The starting design is a 121-residue nanobody directed at a CHY-type domain-containing protein.

Target sequence: MARLIGDYEVYGVNVGPETRCAHYKSERDVIALRLGCCEDFFSCHRCHESVTDHESQPWPRERFREPAVLCGVCTTALSVSAYLDAEHTCPACGAEFNPGCRTHYDRYFEGYIE

Starting nanobody: QVQLVESGGGLVQAGGSLRLSCTASGYSGIFNAMAWYRQAPGKERELVAAIYKNGRTRYADSVKGRFTISRDNTKNTVSLQMDSLKPEDTAVYYCNAIDYNTETLKRSEFWGQGTQVTVSS

In silico complex, binder last:
């Protein structure tokens, strides 16, 4: 199911107005991520599993400068590079992101090694 | 050169109201975010309220229901209406604005000089 957040459709289960979902509901769970397989934004990897019929693929490394991380607070779409460089804070609005999302970066960003 | 100029601070009795205003000069666009922060002596600066380019707002829990942030994009002005003021609202209030270019990844953050708000019992 999709929810329009700013200019972007965000897919997932029970997607909230700031991109929270059935799986991640904390105050700082406010990003959605674009996946390489379908180029759509999802609230999380489990949302992708729940609402699609194909295996997820991370956002390709050669496209890390393209918009692929949506800030649910200000609705600015950030590049992967900008998101990673900002160390868990939205560069456009200053909102704090959940640092725990880092445990799943290998699912979202191609070639990420902890 | 971008400058943020605050006005509207002062001394008020508890239960009273004040309206802060902040105008940006030297900037022709629309900021991604504008906000009010405050800092009391011996405490860290804290977010009071923010308003984003898309019109959404956020408030610190301590001010929800009492404070209202608004912006006028045609004048690059952000305002904070503060009602039901309490002595614990006493602080220097700072205007903040963020500009961010998603193509160049350039981030600019601007701060006003601050305006004193003092709430007496």
């Amino acid at each position: 199911m999709a929810r329009l957040i700013g200019d972007y459709e965000v897919y997932g289960v029970n997607v909230g107005p700031e991109t929270r979902c059935a799986h991640y509901k904390s105050e700082r769970d406010v990003i959605a991520l674009r996946l390489g397989c379908c180029e759509d934004f999802f609230s999380c990897h489990r949302c992708h599993e729940s609402v699609t019929d194909h295996e997820s693929q991370p956002w390709p490394r050669e496209r890390f400068r393209e918009p692929a991380v949506l800030c649910g607070v200000c609705t600015t779409a950030l590049s992967v590079s900008a998101y990673l460089d900002a160390e868990h804070t939205c560069p456009a609005c200053g909102a704090e992101f959940n640092p725990g999302c880092r445990t799943h970066y290998d699912r979202y960003f191609e070639g990420y090694i902890e | 050169q971008v400058q943020l100029v605050e006005s509207g601070g002062g001394l008020v009795q508890a239960g009273g109201s004040l309206r802060l205003s902040c105008t940006a000069s030297g900037y022709s666009g629309i900021f991604n975010a504008m906000a009010w922060y405050r800092q009391a002596p011996g405490k860290e600066r804290e977010l009071v309220a923010a308003i984003y380019k898309n019109g959404r707002t956020r408030y610190a829990d301590s001010v929800k229901g009492r404070f209202t942030i608004s912006r006028d994009n045609t004048k690059n002005t952000v305002s904070l209406q503060m009602d039901s003021l309490k002595p614990e609202d006493t602080a220097v209030y700072y205007c903040n604005a963020i500009d961010y270019n998603t193509e160049t990844l350039k981030r600019s953050e601007f701060w006003g000089q601050g305006t004193q708000v003092t709430v007496s019992s």

Residues are numbered sequentially along each chain, not by an antibody scheme. All structures and binding effects here, however plausible, are computed rather than measured.

The nanobody sits mainly on target loops. In CDR1, A33 rests against the target's C93. In CDR2, Y52 covers target residues V73, C74 and C93, while N54 hydrogen-bonds to the target's C74 backbone and T75. R56 bonds to the backbone of the target's P17 and G72, and R58 forms a salt bridge with the target's E18. In CDR3, I98, Y100 and R107 gather around target residues P91 to C93. This design is the first lead, and every change is made to the nanobody.

## Trial 1

Do A33Y and I98R affect binding? They seem to: predicted binding weakens sharply, and the starting design stays. A33 and I98 both lie against the target's C93, and their replacements yield no reliable pose. Crowding is plausible, but either larger side chain could be responsible.

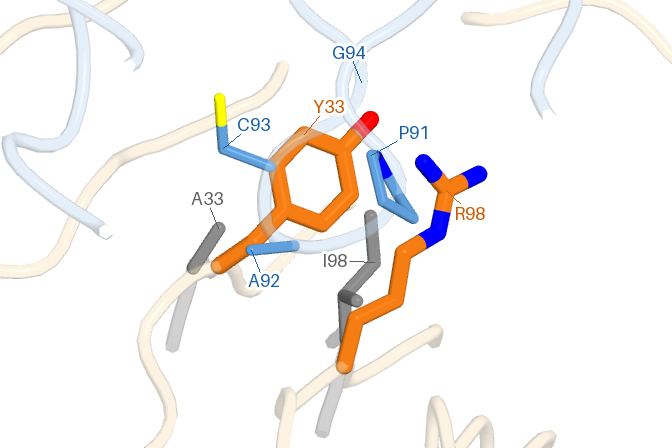
A33Y and I98R beside target residues P91 to G94, with old side chains gray, new ones orange and target residues blue. Each close-up shows one of several predicted models, with close polar atoms joined by dashes; the discussion ignores those that don't recur across predictions.

## Trial 2

Which way do Y52V and R56K shift affinity? Upward; predicted affinity rises, and this variant becomes the current lead.

The smaller V52 still touches the target's C74 and C93 but releases V73. K56 lies against that valine, bonds to the target backbone at G72 and V73, and forms the salt bridge with the target's E18 that R58 gives up. Nearby, N54 trades its earlier bonds for one to the target's V73 backbone, and Y100 reaches the target's L78. Valine may make room for lysine to settle, though the pair shares the credit.

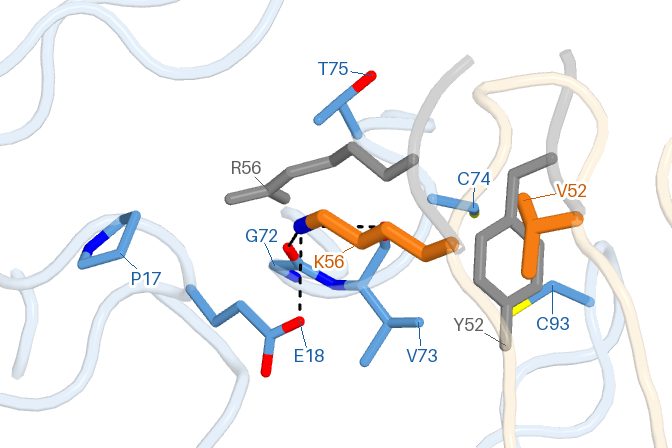
Y52V and R56K with target residues E18, G72, V73, C74 and C93.

## Trial 3

Would N32A and K56H be worth keeping? No, predicted binding declines steeply. N32, in CDR1, only grazes the target's A92, whereas K56 holds a salt bridge and backbone bonds. Histidine is shorter and mostly neutral, a plausible reason why no dependable pose emerges, although N32A may contribute.

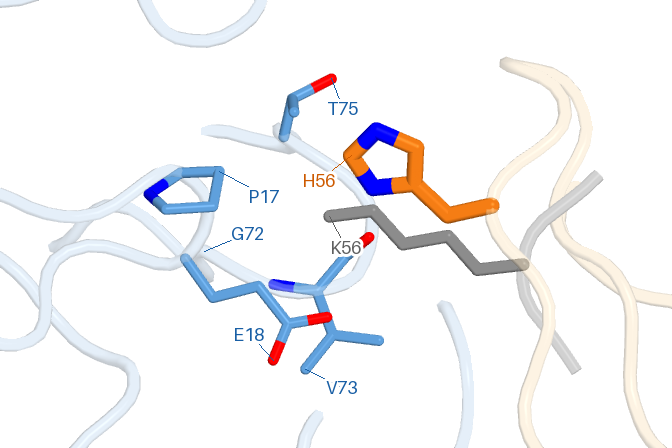
K56H with target residues E18, G72 and V73.

## Trial 4

Gain, loss or no change from I98W and Y100L? A large predicted loss, with no convincing placement. In the current lead, I98 touches the target's A92, and Y100 spans the target's L78, P91 and A92. Tryptophan may be too bulky, or leucine too small to replace the ring.

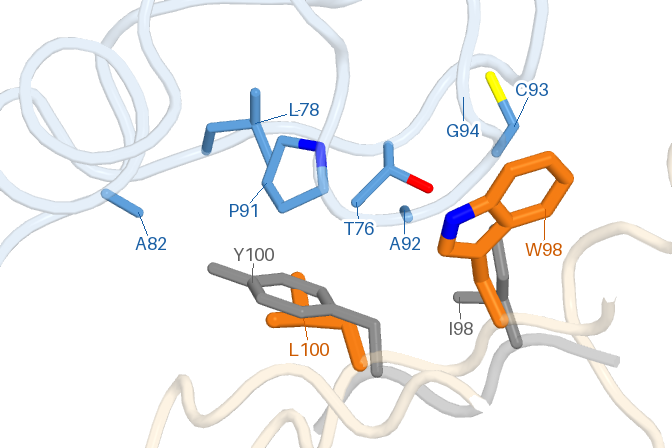
I98W and Y100L with target residues L78, P91, A92 and C93.

## Trial 5

What do N54W and T102F do to binding? They greatly reduce it in the model, leaving the pose uncertain. N54 bonds to the target's V73 backbone, while T102 in CDR3 just brushes the target's T76. Losing the small amide could matter, as could accommodating either new ring.

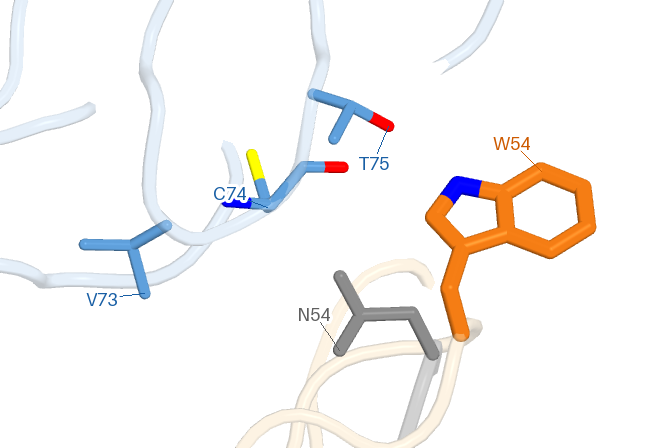
N54W with target residues V73, C74 and T75.

## Trial 6

What is the outcome of A33W and I98Y? A large reduction in predicted binding. Rings replace aliphatic side chains touching the target's C93 and A92, and no trustworthy pose remains. As in trial 1, both positions grow together, suggesting crowding without locating it.

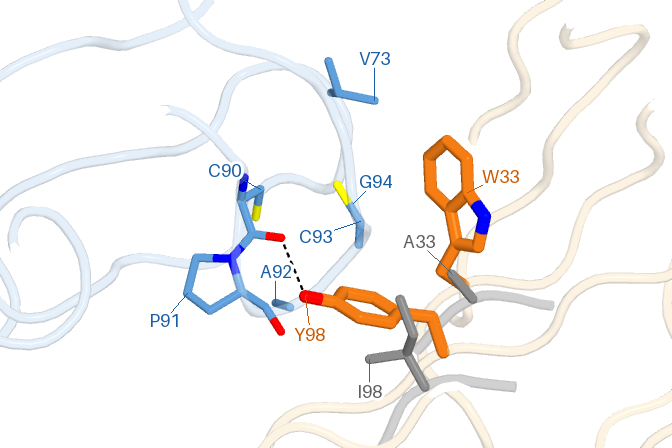
A33W and I98Y with target residues C90 to G94.

## Trial 7

Do R58W and Y100H alter binding? Apparently so: predicted binding is much weaker. R58 now lies against the target's A95, and Y100 covers the nonpolar patch around the target's L78. Exchanging a flexible, charged chain and a tyrosine together leaves no reliable pose and no way to divide the blame.

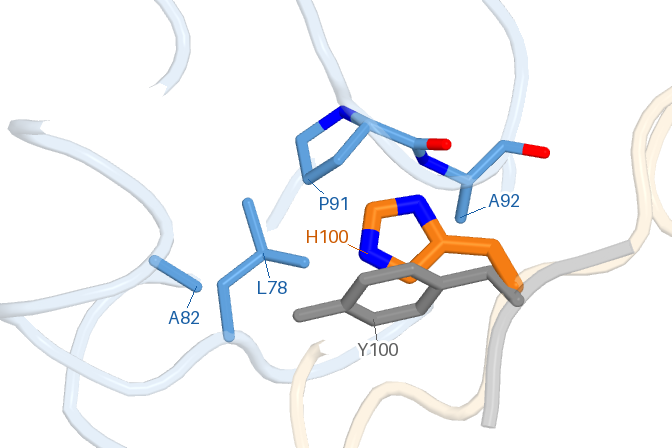
Y100H, overlaid on the earlier design's pose, with target residues L78, A82, P91 and A92.

## Trial 8

In which direction does Y100H alone move affinity? Downward; predicted affinity drops steeply, again without a credible pose. The smaller, more polar histidine probably covers the target's L78, P91 and A92 poorly. This change suffices to explain trial 7, leaving the effect of R58W unknown.

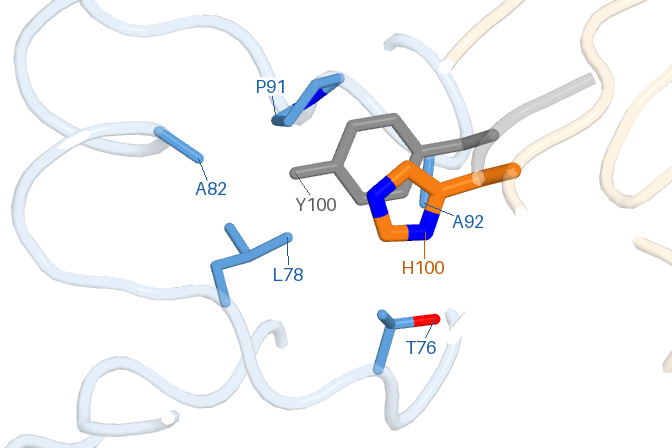
Y100H with target residues T76, L78, P91 and A92.

## Trial 9

Is V52F worth adopting? No, modelled binding falls sharply and the placement becomes uncertain. V52 fits against the target's C74 and C93. The starting design holds tyrosine here, so a ring is possible, but it may no longer fit the arrangement adopted with K56.

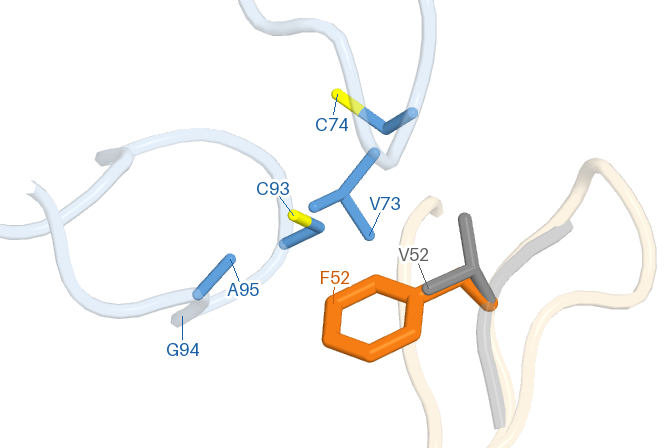
V52F, overlaid on the earlier design's pose, with target residues V73, C74 and C93.

## Trial 10

Gain, loss or no change from N54R and Y100S? A heavy predicted loss, with no settled pose. Serine removes the ring covering the target's L78, P91 and A92, and arginine may be too long to reproduce N54's bond to the target's V73. Trial 8 makes the missing tyrosine a reasonable suspect.

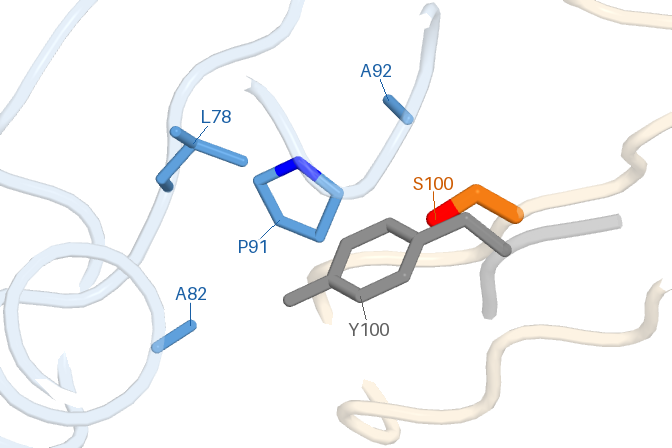
Y100S with target residues L78, A82, P91 and A92.

## Trial 11

What follows for binding from N32M and R107L? It is greatly reduced in the prediction, and no firm pose appears. Both changes replace polar groups with nonpolar ones: N32 skims the target's A92, and R107 touches the target's P91 and bonds to its backbone. These contacts do not reveal which change does the harm.

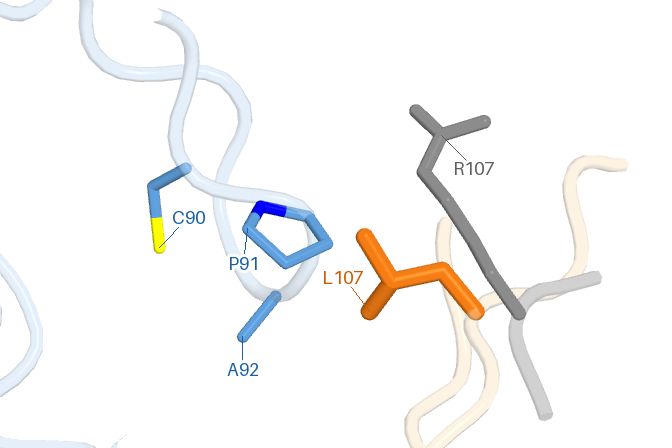
R107L, overlaid on the earlier design's pose, with target residues C90, P91 and A92.

## Trial 12

What comes of I98G and T102V? A large predicted reduction, with an unresolved pose. Glycine removes the side chain touching the target's A92 and may loosen CDR3. Valine resembles threonine in shape, at a position barely reaching the target's T76, so glycine is the likelier cause.

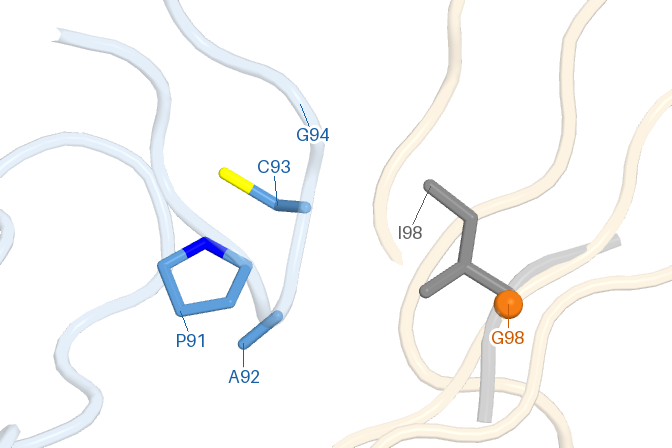
I98G with target residues P91 to G94.

## Trial 13

Does K56Y affect binding? It seems to: predicted binding weakens greatly. Tyrosine still rests against the target's V73, but the salt bridge to the target's E18 and the bonds to the G72 and V73 backbone disappear. Nonpolar contact appears a poor substitute for lysine's charged tip.

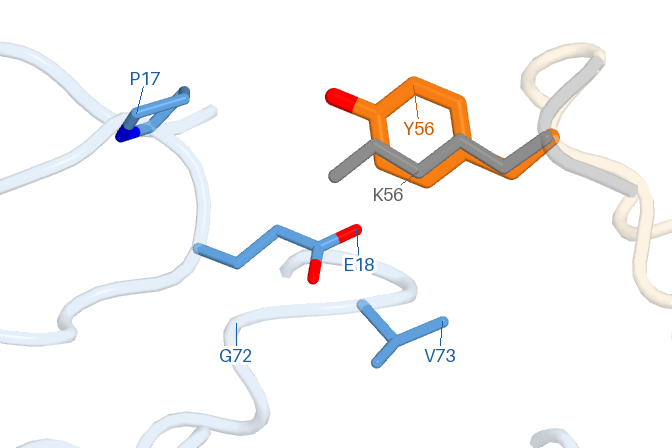
K56Y with target residues E18, G72 and V73.

## Trial 14

Which way do I98R and T102V move affinity? Upward; predicted affinity rises, and both enter the current lead.

Where isoleucine touches only the target's A92, arginine's long chain extends along A92, C93 and G94. V102 merely skims the target's T76 and A77. Elsewhere, N32 gains a bond to the target's A92 backbone, and Y100 bonds to the target's S79 backbone and reaches A82 in a helix. V52 loses contact with the target's C93, and R107 loses its backbone bond.

Arginine's wider coverage may explain the gain, though it is not tested alone. Its acceptance here also points to A33Y as the problem in trial 1, albeit in a different background.

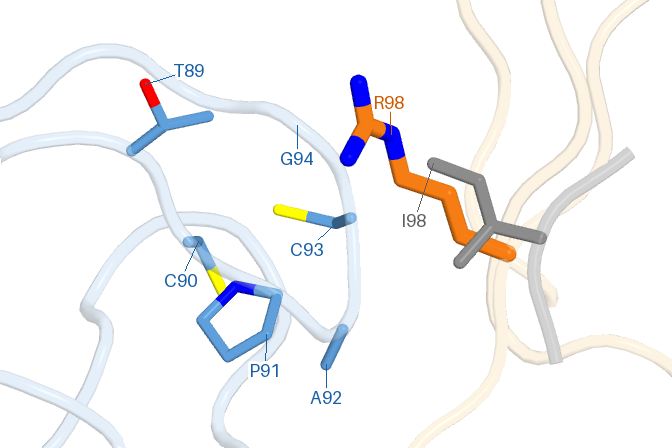
I98R with target residues P91 to G94.

## Trial 15

Would R58Y be worth keeping? No, predicted binding declines severely, with no dependable pose. In the current lead, R58 bonds to the target's C93 backbone and lies against A95. A rigid tyrosine probably cannot match arginine's reach and hydrogen bonding.

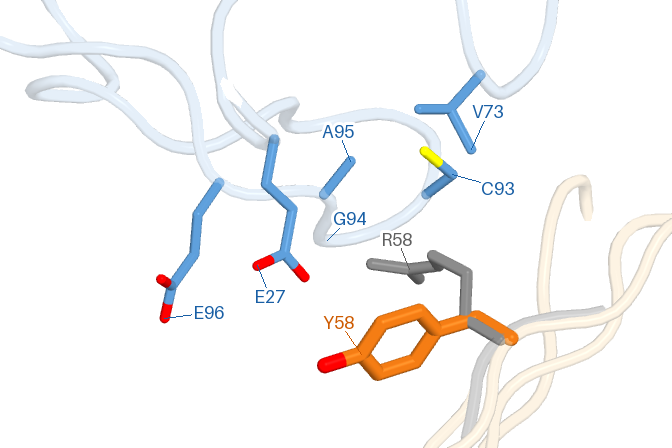
R58Y, overlaid on the earlier design's pose, with target residues C93, G94 and A95.

## Trial 16

Gain, loss or no change from R107V? A predicted gain, carried into the current lead. R107 has already lost its backbone bond and simply rests on the target's P91. Valine keeps that contact, perhaps more economically than a long, charged chain. Trial 11 differs in carrying leucine and N32M, and in its lead still having that bond to lose.

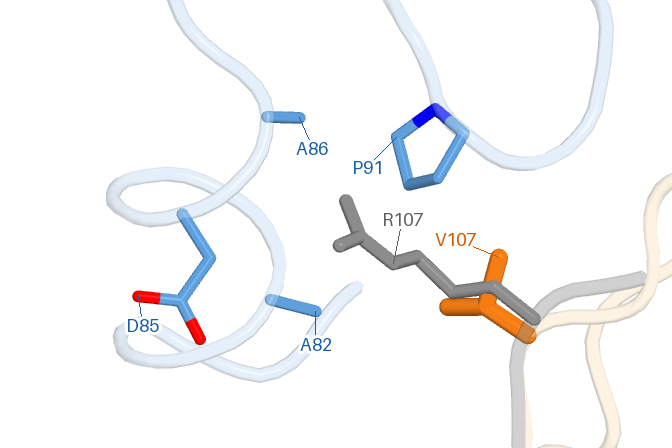
R107V with target residues A82, D85, A86 and P91.

## Trial 17

What do N32F and R98N mean for binding? Greatly reduced binding is predicted, with no reliable placement. Phenylalanine cannot supply N32's side-chain hydrogen bonding near the target's A92, and asparagine is probably too short to follow R98 along the target's A92 to G94. Either could account for the result.

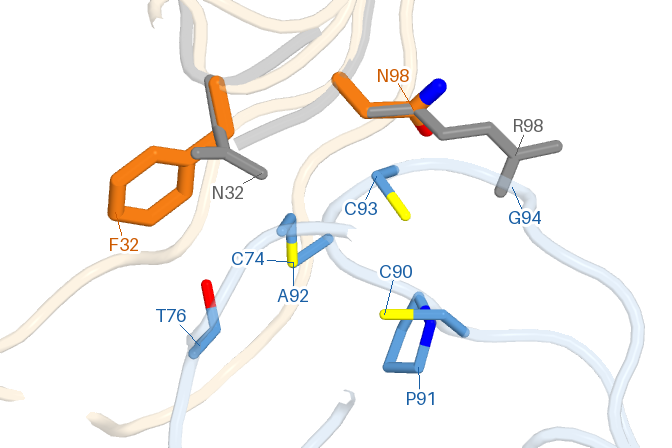
N32F and R98N, overlaid on the earlier design's pose, with target residues P91 to G94.

## Trial 18

What is the outcome of L105G? A predicted improvement, and the change is kept. L105, in CDR3, touches the target's R65, whereas glycine makes no lasting target contact. Meanwhile V102 comes to rest on the target's P67. Removing leucine may let the loop settle differently, though the contacts alone do not establish why that helps.

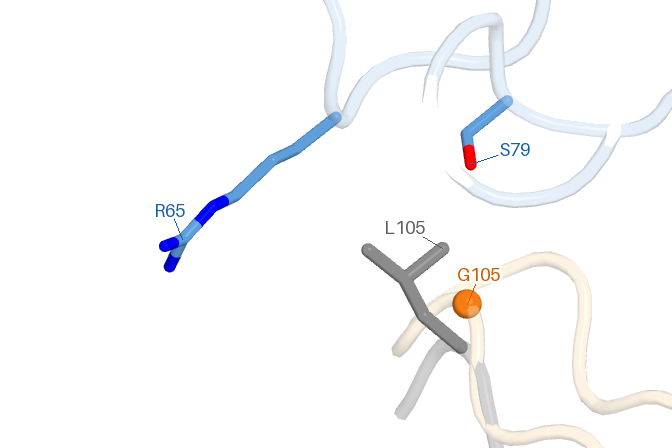
L105G with target residues R65 and S79.

## The resulting design

The best design carries Y52V, R56K, I98R, T102V, L105G and R107V. Its predicted binding is far better than the start's, and its interface is modelled with confidence.

Final nanobody: QVQLVESGGGLVQAGGSLRLSCTASGYSGIFNAMAWYRQAPGKERELVAAIVKNGKTRYADSVKGRFTISRDNTKNTVSLQMDSLKPEDTAVYYCNARDYNVETGKVSEFWGQGTQVTVSS

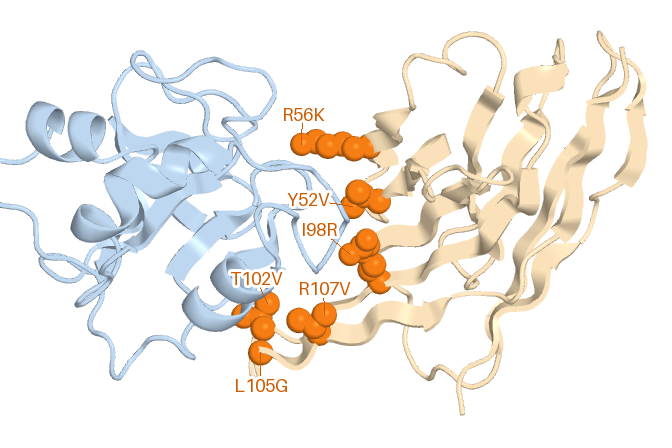
The whole final complex, with the target pale blue, the nanobody pale orange and side chains that differ from the start as orange spheres.

## What this target wants

The predictions favor a binder that pairs hydrogen bonds to the target's loop backbones with closely fitted nonpolar contacts. Single changes best support the nanobody's K56, R58, Y100 and V52. K56 supplies a positive charge for the target's E18 and bonds to the G72 and V73 backbone. R58 reaches the target's C93 and G94 backbone. Y100 spreads a large ring over the target's T76, L78, A82 and A92 while bonding to the S79 backbone, and compact V52 fits against the target's C74.

With less direct evidence, the predictions favor a long R98 along the target's A92 to G94, a small A33 against the target's C93, and short amides at nanobody positions 32 and 54 for backbone bonds. The rest of CDR3 does well with small residues: V107 on the target's P91, V102 on the target's P67 and glycine at 105.

The predictions disfavor replacing Y100 with smaller residues or introducing rings at nanobody positions 52, 56 and 58. Rings at 32, 33, 54, 98 and 102 also fare poorly, though only in paired changes that leave their individual effects uncertain.